# Tuning an antibody Fv against an ArsR family regulator

The target is a bacterial transcriptional regulator of the ArsR family, possibly just one domain of it. Its site spans parts of two helices, the adjoining loops and a nearby strand.

Target sequence: MIEKVIQALSEPKRREILQLVYEKELTSSSIASNFEISAPAISQHLKVLEGAGLVIVRKEGTKRYYGFKKEGFAELKQFIDHF

Starting antibody Fv: VH: QVQLQQSGADLVRPGASVKLSCTASGFTITRSFIHWVKQRPEQGLEWIGRIKPRDGDTKYAPKFQDKATLTADTSSNTAYLQLSSLTSEDTAVYYCGRLSKYPSWGQGTTLTVSS VL: DIVMTQSQKLMSTSVGDRVSITCKASQIEDDVIAWYQQKPGQSPKPLIYLASLRTTGVPDRFTGSGSGTDFTLTINNVQSDDLADYFCLQRSQLPYTFGAGTKLELK

Co-folded model of the target and the binder:
């Protein structure tokens, strides 16, 4: 779990996505438009973030909303706090 | 400091072409899309198009498809708007800018098309 | 094309008032709406992005709200420095389109 978290955070764009969805729950299309990158590229980033447990996904009708998942950082926080 | 510096005011005759420049400092244009916007007092703001300088990919609003050409020179960190077959309808202020999460706009270039 | 309608072209106000400027999209699938402030002779200044998030450095008396097709820029405690034109912009679909603007002036 912590290895997936570290790998997900290694990419600057995924860190920017996390900062954005911390502020507001957003669809992948809104995220893609905000960063002016392709929908497939955003979908790939979100898949990695979801697989690492760093985003929460809420379905509403046909739309998927992505939000920040604080619980996904627990292991990393414990690791840092140990030092 | 992030800045987009646009070329100075220009006066041109109908039928000519003009190339307006937009030079970035404080960031590298290959990391952004550069947008161009036309402003006239009675018609407001109109999005012309944008370029992705990293690979030269462009998108245009349909009304500007045959009027505008967007290019970029990554070595000089500069984006360009070329306007062809100028008419009085092309008299406007033209802005370059970033429209994403770190928006920034140039100061604008006034273009006057007059006989 | 998405038409952005700002039904109020001119609004008169006083210092200290609360004003709301509206923008209606003819159609829109998401909240990729921005608000800009423009003073004479100046380039547009970003205020709000994604309908409700303030751009860095923008005072918190500026708030954006709305979803679906109806969006609002609210200015609390209007100051003389806030007298300007205000434009909405949609970046949900190409081509990107602006509202015609709302001019805010003193009574």
């Amino acid at each position: 779990m912590i290895e997936k978290v570290i790998q997900a955070l290694s990419e600057p764009k995924r860190r920017e996505i996390l900062q954005l969805v911390y502020e507001k729950e957003l669809t992948s299309s809104s995220i893609a438009s905000n960063f002016e990158i392709s929908a497939p590229a955003i979908s790939q980033h979100l898949k990695v973030l979801e697989g690492a447990g760093l985003v929460i996904v809420r379905k509403e009708g046909t739309k998927r909303y992505y939000g920040f998942k604080k619980e996904g950082f627990a292991e990393l926080k414990q690791f840092i706090d140990h030092f | 400091q992030v800045q987009l510096q646009q070329s100075g005011a220009d006066l041109v005759r109908p039928g000519a072409s003009v190339k307006l420049s937009c030079t970035a400092s404080g960031f590298t244009i290959t990391r952004s899309f550069i947008h161009w916007v036309k402003q006239r007092p009675e018609q407001g703001l109109e999005w012309i198009g944008r370029i992705k300088p990293r690979d030269g990919d462009t998108k245009y609003a349909p009304k500007f498809q045959d009027k505008a050409t967007l290019t970029a020179d990554t070595s000089s960190n500069t984006a360009y708007l070329q306007l062809s077959s100028l008419t009085s309808e092309d008299t406007a202020v033209y802005y370059c800018g970033r429209l994403s999460k770190y928006p920034s706009w140039g100061q604008g270039t006034t273009l006057t098309v007059s006989s | 094309d998405i038409v952005m309608t700002q039904s109020q072209k001119l609004m008169s106000t006083s210092v200290g008032d609360r004003v709301s400027i509206t923008c209606k999209a003819s159609q829109i699938e998401d909240d990729v709406i921005a608000w800009y402030q423009q003073k004479p002779g100046q380039s547009p200044k970003p205020l709000i992005y994604l309908a409700s998030l303030r751009t860095t450095g923008v005072p918190d008396r500026f708030t954006g709200s709305g979803s679906g097709t109806d969006f609002t820029l609210t200015i609390n405690n209007v100051q003389s420095d806030d007298l300007a034109d205000y434009f909405c912009l949609q970046r949900s679909q190409l081509p990107y389109t602006f509202g015609a603007g709302t001019k805010l002036e003193l009574k």

Numbering runs sequentially along each chain rather than following an antibody scheme. Every structure and binding effect here is computed, not measured.

At the start, light-chain Leu50 nestles against target Leu20, Leu26 and Asn34, while heavy-chain Phe33, His35 and Ser100 gather around target Glu36. Each variant is built on, and compared with, the baseline: the best design so far.

## The light-chain face around target Lys24 and Ser30

How does heavy-chain F33Y with light-chain V32T/Y49R affect the bound state? Its predicted stability is about the same. Tyr33 rests on target Glu36 as Phe33 did. Arg49, replacing a marginal tyrosine, forms a salt bridge with target Glu23 and a hydrogen bond to Asn34, and heavy-chain Lys101 gains a backbone bond to Asn34. However, Thr32 only grazes target Ser30 and Ser33, and light-chain Glu29 loses its backbone bond to target Lys63. Gains and losses may cancel, and the baseline stays.

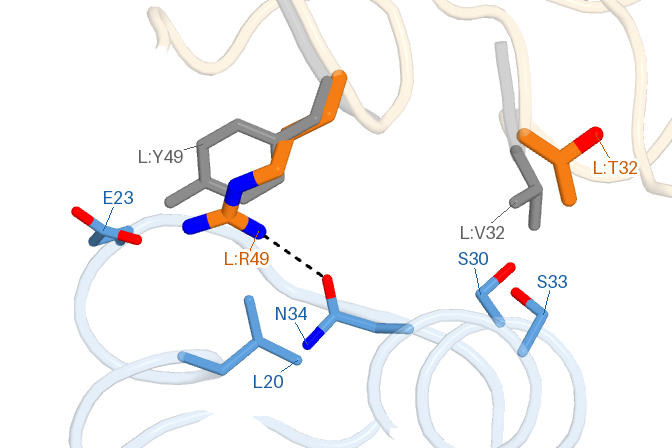
Light-chain V32T/Y49R near target Leu20, Glu23, Ser30, Ser33 and Asn34, with old side chains gray, new ones orange and target residues blue. Dashes in these pictures mark polar contacts in a single prediction; the text follows the consensus of the predictions, so the two can differ.

What does light-chain L50F/L53Q do to binding? It greatly impairs predicted binding, and no reliable pose emerges. In the baseline, Leu50 fills the patch by target Leu20 and Leu26 and bonds through its backbone to Lys24, while Leu53 lies against target Glu23 and Lys24. A rigid ring may fit the patch poorly, and glutamine offers less nonpolar surface.

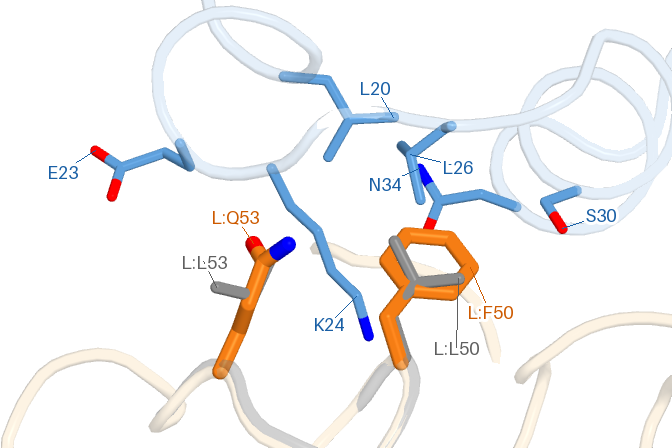
Light-chain L50F/L53Q overlaid on the baseline pose, with target Leu20, Glu23, Lys24, Leu26 and Asn34.

With heavy-chain H35N and light-chain D31Q/L50H, is binding tightened or loosened? Much loosened, by the look of the model, which cannot place the Fv with confidence. The shorter Asn35 may not reach target Glu36 as His35 does, and His50 brings a polar ring to the leucine patch. Asp31 had only skimmed target Lys24 and Ser30.

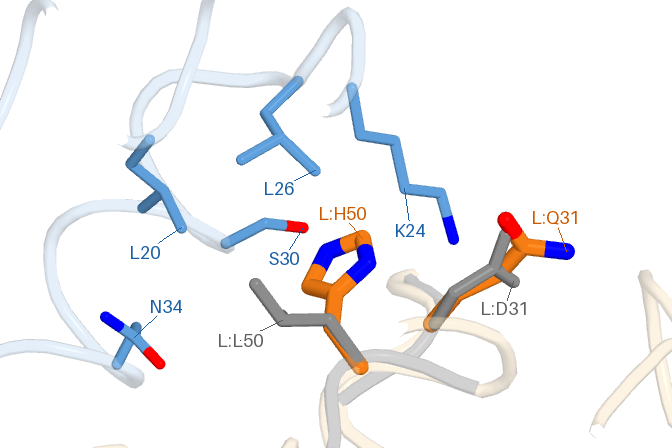
Light-chain D31Q/L50H overlaid on the baseline pose, with target Leu20, Lys24, Leu26, Ser30 and Asn34.

Does light-chain V32L/L53R make a weaker binder? Yes, it is predicted to be weaker, and its pose is uncertain. Leucine may crowd target Ser30 and Ser33, where Val32 fits. Arg53 could in principle pair with target Glu23, but it also puts positive charge beside Lys24. The starting design remains the baseline.

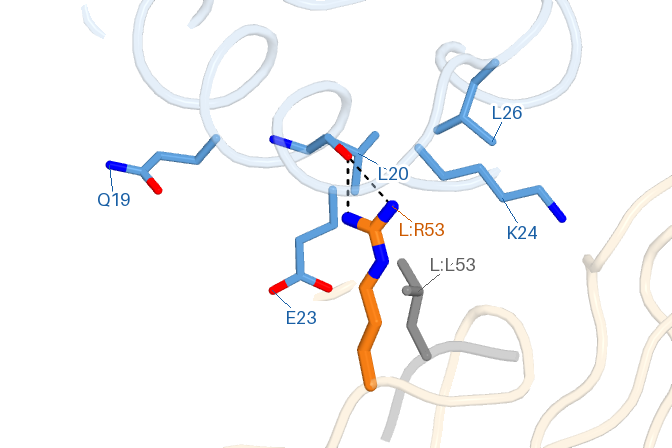
Light-chain L53R beside target Gln19, Leu20, Glu23, Lys24 and Leu26.

## The stretch from target Ser33 to Glu36

How would you describe the effect of heavy-chain K101P/Y102P on the bound state? It is stabilised in the model, and this variant becomes the baseline. Lys101 in CDR-H3 merely brushed target Asn34, whereas Pro101 sits against it. Position 102 has no lasting target contact before or after. Proline restricts the backbone, so the pair may hold the loop in a useful shape, outweighing the lost hydrogen bond from light-chain Asp30 to target Ser29.

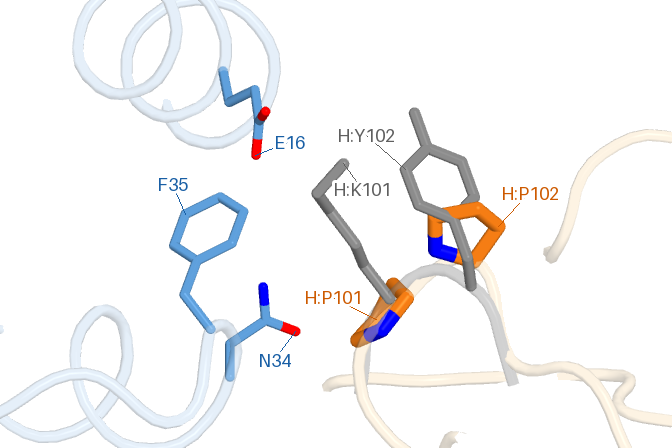
Heavy-chain K101P/Y102P near target Glu16, Asn34 and Phe35.

What happens to binding with heavy-chain F33P and light-chain D31Q/S92L? Predicted binding is enhanced, and all three substitutions are carried forward. Pro33 still meets target Glu36, which gains packing from heavy-chain His35 and a backbone bond from Ser100. Gln31 trades aspartate's salt bridge with target Lys24 and bond to Ser30 for a hydrogen bond to Lys24. Leu92 bonds through its backbone to target Ser33, which Ser92 scarcely reached, and light-chain Asp30 gains a bond to target Thr27. The credit cannot be divided, but Gln31 is evidently tolerable in this setting.

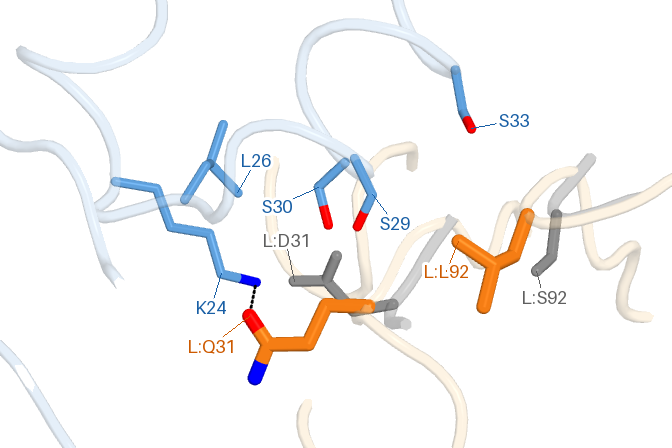
Light-chain D31Q/S92L with target Lys24, Leu26, Ser29, Ser30 and Ser33.

Do heavy-chain H35F and light-chain Y49H/A51L tighten or loosen the complex? The prediction is far looser, with no dependable pose. Phenylalanine cannot replace the hydrogen bond from His35 to target Glu36, which is a plausible cause. Tyr49 and Ala51 have little target contact, but they flank Leu50, and changing them may disturb its seating.

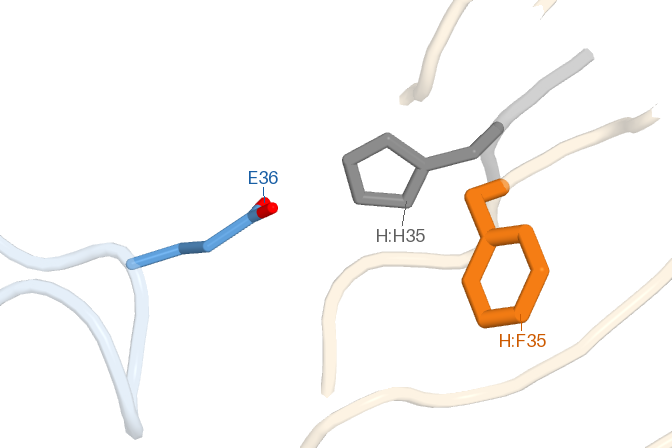
Heavy-chain H35F beside target Glu36.

## The light-chain loops and their neighbours

Is the Fv a weaker binder with light-chain D30V/L50I/L92F? Yes, much weaker by prediction, and its placement is unresolved. In the baseline, Asp30 hydrogen-bonds to target Thr27, Ser29 and Ser30, which a valine side chain cannot do. Ile50 changes the shape presented to the leucine patch, and Phe92 adds bulk near target Ser33.

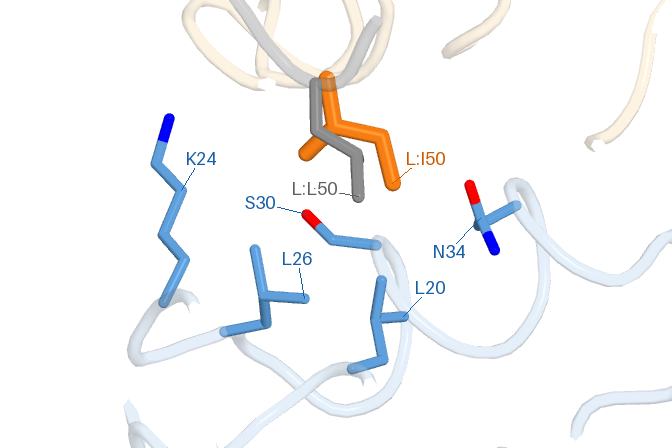
Light-chain L50I overlaid on the baseline pose, with target Leu20, Lys24, Leu26, Ser30 and Asn34.

Where does heavy-chain K52D with light-chain V32A leave the bound state? It is computed to be destabilised. Lys52 lay at the edge of target Glu36, whereas Asp52 makes no lasting contact, perhaps because like charges repel. Ala32 hardly reaches target Ser30 and Ser33. Its neighbour Gln31 leaves target Lys24 to lie on Leu26 and bond to the backbone of Glu25 and Thr27. The baseline stays.

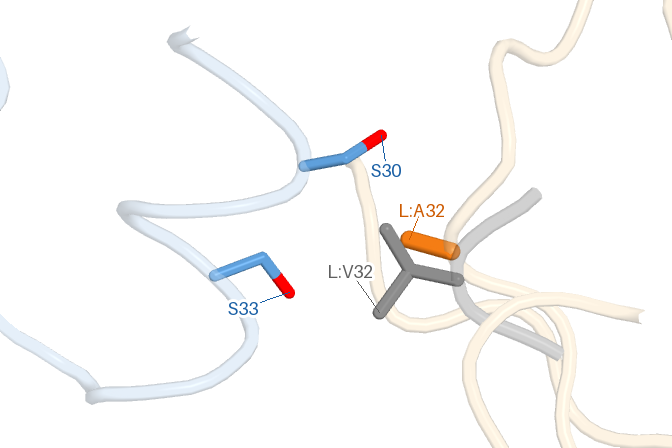
Light-chain V32A beside target Ser30 and Ser33.

How does light-chain A51Y/Y96K change binding? It severely impairs predicted binding and leaves no convincing pose. Ala51 only skims target Lys24, and Tyr96 only skims Glu36, so direct contacts explain little. Tyrosine may be too large at 51, and losing the ring at 96 may unsettle the junction between the antibody's chains.

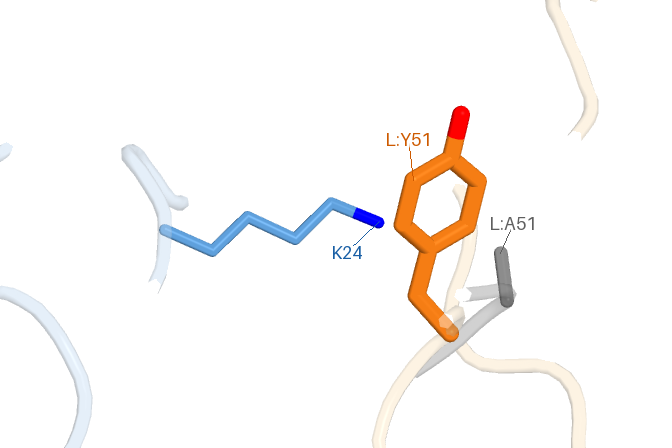
Light-chain A51Y overlaid on the baseline pose, with target Lys24.

With light-chain L50I/L53I/Y96F, does the grip tighten or loosen? It loosens greatly in the model. Yet Ile50 keeps leucine's contacts and adds packing on target Lys24, and Ile53 still meets Glu23. Phe96 loses a faint contact with target Glu36, light-chain Asp30 stops packing on Thr27, and Gln31 loses its bond to Lys24. These modest shifts do not readily explain so large a drop.

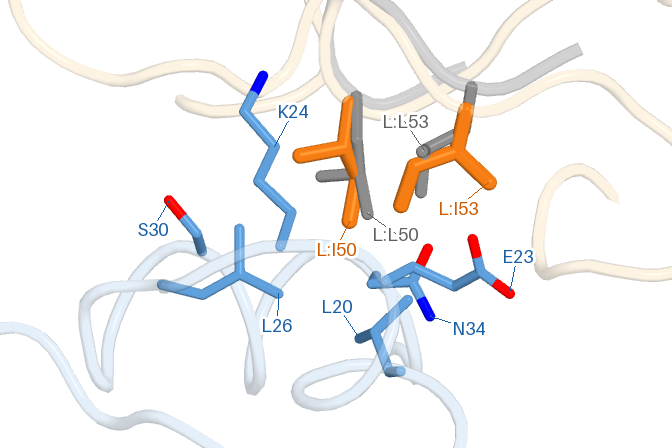
Light-chain L50I/L53I with target Leu20, Glu23, Lys24, Leu26, Ser30 and Asn34.

Would light-chain L50N/A51G/Y96F weaken the binder? Yes, it is expected to be far weaker, and no pose is trustworthy. Asparagine is near leucine in size but polar, probably a poor partner for target Leu20 and Leu26. Gly51 may make CDR-L2 floppier, while Phe96 removes a hydroxyl near target Glu36. The baseline is unchanged.

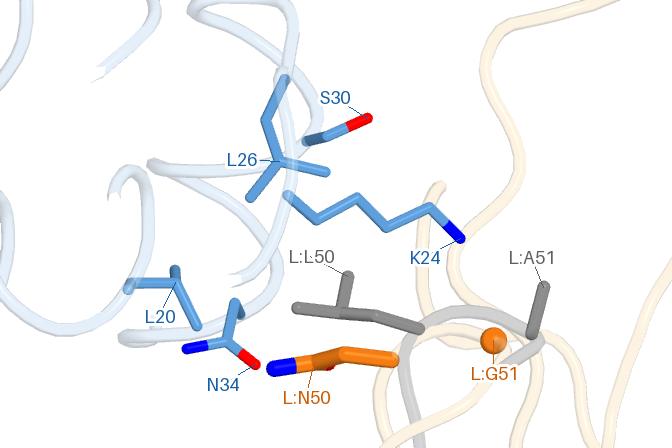
Light-chain L50N/A51G overlaid on the baseline pose, with target Leu20, Lys24, Leu26, Ser30 and Asn34.

## Across the helix bearing target Ser30 and Asn34

What is the impact of heavy-chain S100W with light-chain V32N on the bound state? It is strongly destabilised in the prediction. Ser100 hydrogen-bonds to target Glu36 through both side chain and backbone. Trp100 gives that up to lie on target Asn34 and Phe35, and neighbouring Pro101 loses its hold on Asn34. Asn32 keeps target Ser30 but not Ser33. Light-chain Gln31 again moves from target Lys24 toward Leu26, and Asp30 loses its bond to Ser29. The added bulk seems a poor exchange for the polar grip on Glu36.

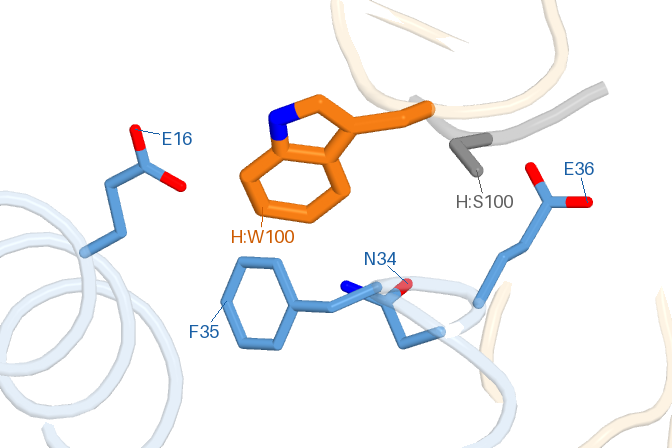
Heavy-chain S100W with target Glu16, Asn34, Phe35 and Glu36.

What does light-chain V32A/L92A do to binding? Computed binding is greatly impaired, and the pose becomes unreliable. Val32 lies against target Ser30 and Ser33, and Leu92 bonds to Ser33 through its backbone. Alanine could still make that bond, so the problem may be that trimming both side chains leaves this helix too little support.

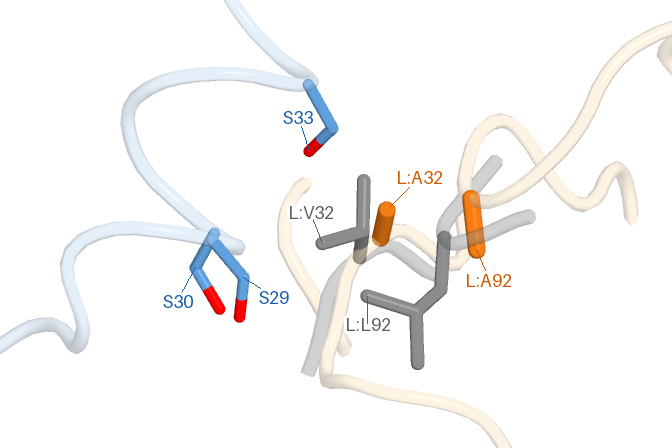
Light-chain V32A/L92A near target Ser29, Ser30 and Ser33.

With heavy-chain R54K and light-chain E29V/V32A, is binding tighter or looser? Far tighter, by the look of the model, and this variant becomes the baseline. Positions 54 and 29 make no lasting target contact before or after, and Ala32 only grazes target Ser30 and Ser33. Light-chain Gln31 gains packing on target Leu26 and a bond to the backbone of Glu25, while heavy-chain Lys52 bonds to the backbone of Glu36. Heavy-chain Ser100 loses its backbone bond to Glu36, and light-chain Asp30 its bonds to Ser29 and Ser30.

Both V32A and the shift of Gln31 also appeared in variants that fared worse, so neither guarantees a gain. Keeping Lys52 and Leu92 may matter, as may indirect effects of the other two substitutions.

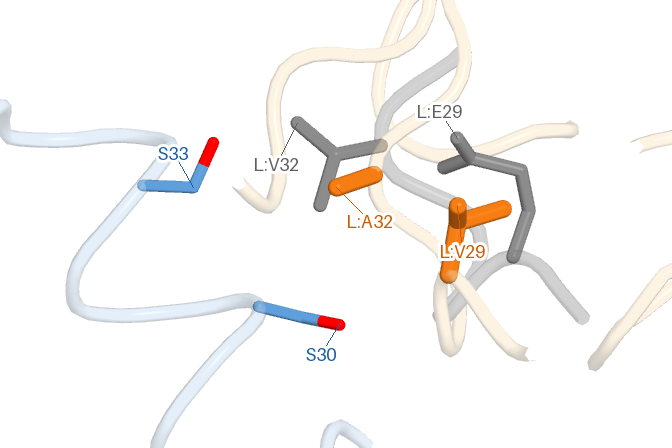
Light-chain E29V/V32A with target Ser30 and Ser33.

Does heavy-chain P101S with light-chain D30I/Y49K give a weaker binder? Yes, a far weaker one in the calculation, with no settled pose. Asp30 in this baseline bonds to target Thr27 and forms a salt bridge with Lys63, and isoleucine's side chain can do neither. Ser101 removes the proline resting on target Asn34, while Lys49 adds charge at the margin of Leu20.

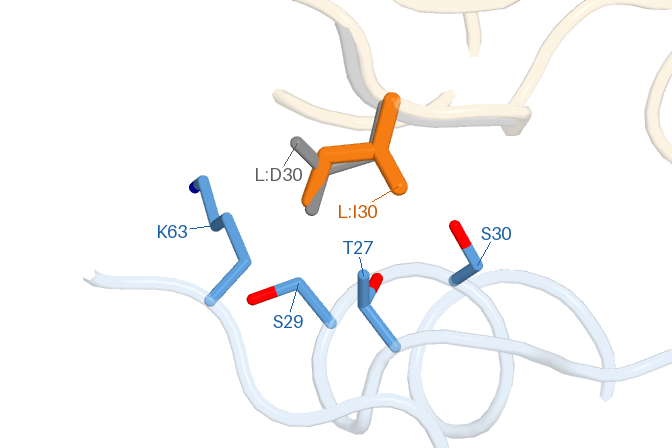
Light-chain D30I overlaid on the baseline pose, with target Thr27, Ser29, Ser30 and Lys63.

How does light-chain L50R/S52R/L53R bear on the bound state? It is predicted to be heavily destabilised, without a credible pose. The substitutions replace Leu50 on the leucine patch, Ser52 with its hydrogen bond to target Lys24, and Leu53 on Glu23. Clustered arginines probably crowd this surface and repel Lys24, so the baseline stays.

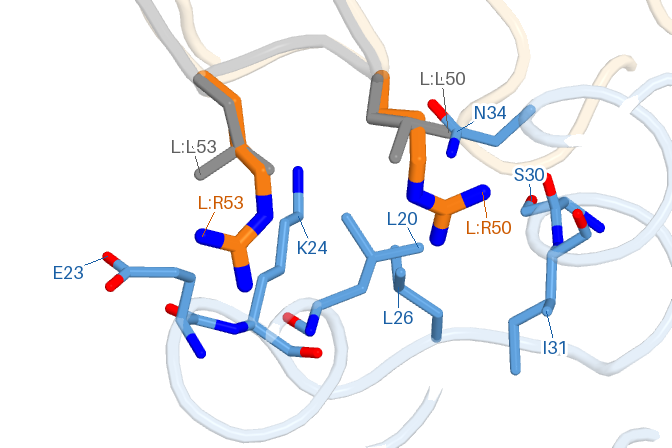
Light-chain L50R/L53R overlaid on the baseline pose, with target Leu20, Glu23, Lys24, Leu26, Ser30, Ile31 and Asn34.

## The whole interface

The best design carries heavy-chain F33P/R54K/K101P/Y102P and light-chain E29V/D31Q/V32A/S92L. It is predicted to bind far better than the start, with a confidently modelled interface.

Final Fv: VH: QVQLQQSGADLVRPGASVKLSCTASGFTITRSPIHWVKQRPEQGLEWIGRIKPKDGDTKYAPKFQDKATLTADTSSNTAYLQLSSLTSEDTAVYYCGRLSPPPSWGQGTTLTVSS VL: DIVMTQSQKLMSTSVGDRVSITCKASQIVDQAIAWYQQKPGQSPKPLIYLASLRTTGVPDRFTGSGSGTDFTLTINNVQSDDLADYFCLQRLQLPYTFGAGTKLELK

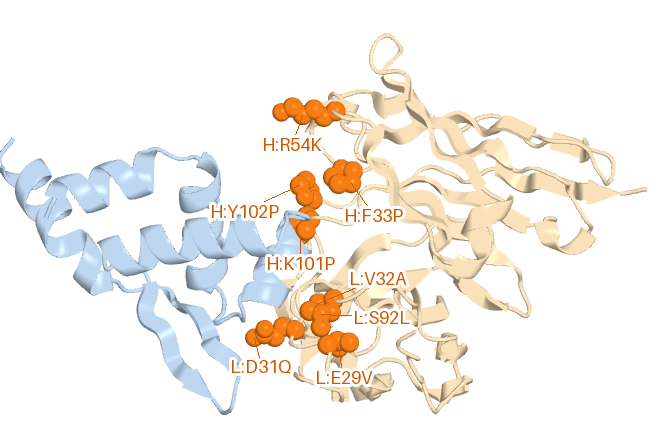
The final complex, with the target pale blue, the binder pale orange and side chains that differ from the start as orange spheres.

The predictions favor leucine at light-chain 50, against target Leu20, Leu26, Ser30 and Asn34. Every variant replacing it fared far worse, even with isoleucine, although none changed it alone. Beside it, they favor small residues at 51 and 52, with Ser52 bonding to target Lys24, and Leu53 against Glu23.

Around target Glu36, they favor polar and positive partners: heavy-chain His35, Ser100 and Lys52, and light-chain Arg91, which forms a salt bridge with it in the final model. Compact prolines at heavy-chain 33 and 101 lie against Glu36 and Asn34 respectively.

Along target Glu25 to Ser33, they favor light-chain Asp30 reaching Thr27 and Lys63, Gln31 bonding to exposed backbone and lying on Leu26, Ser30 and Tyr65, and Leu92 against Ser29. The best size at light-chain 32 appears to depend on the accompanying substitutions.

Though drawn from combined substitutions, the predictions argue against nonpolar replacements for light-chain Asp30, bulky rings at heavy-chain 35 or 100, negative charge near target Glu36, and arginines crowded beside target Lys24.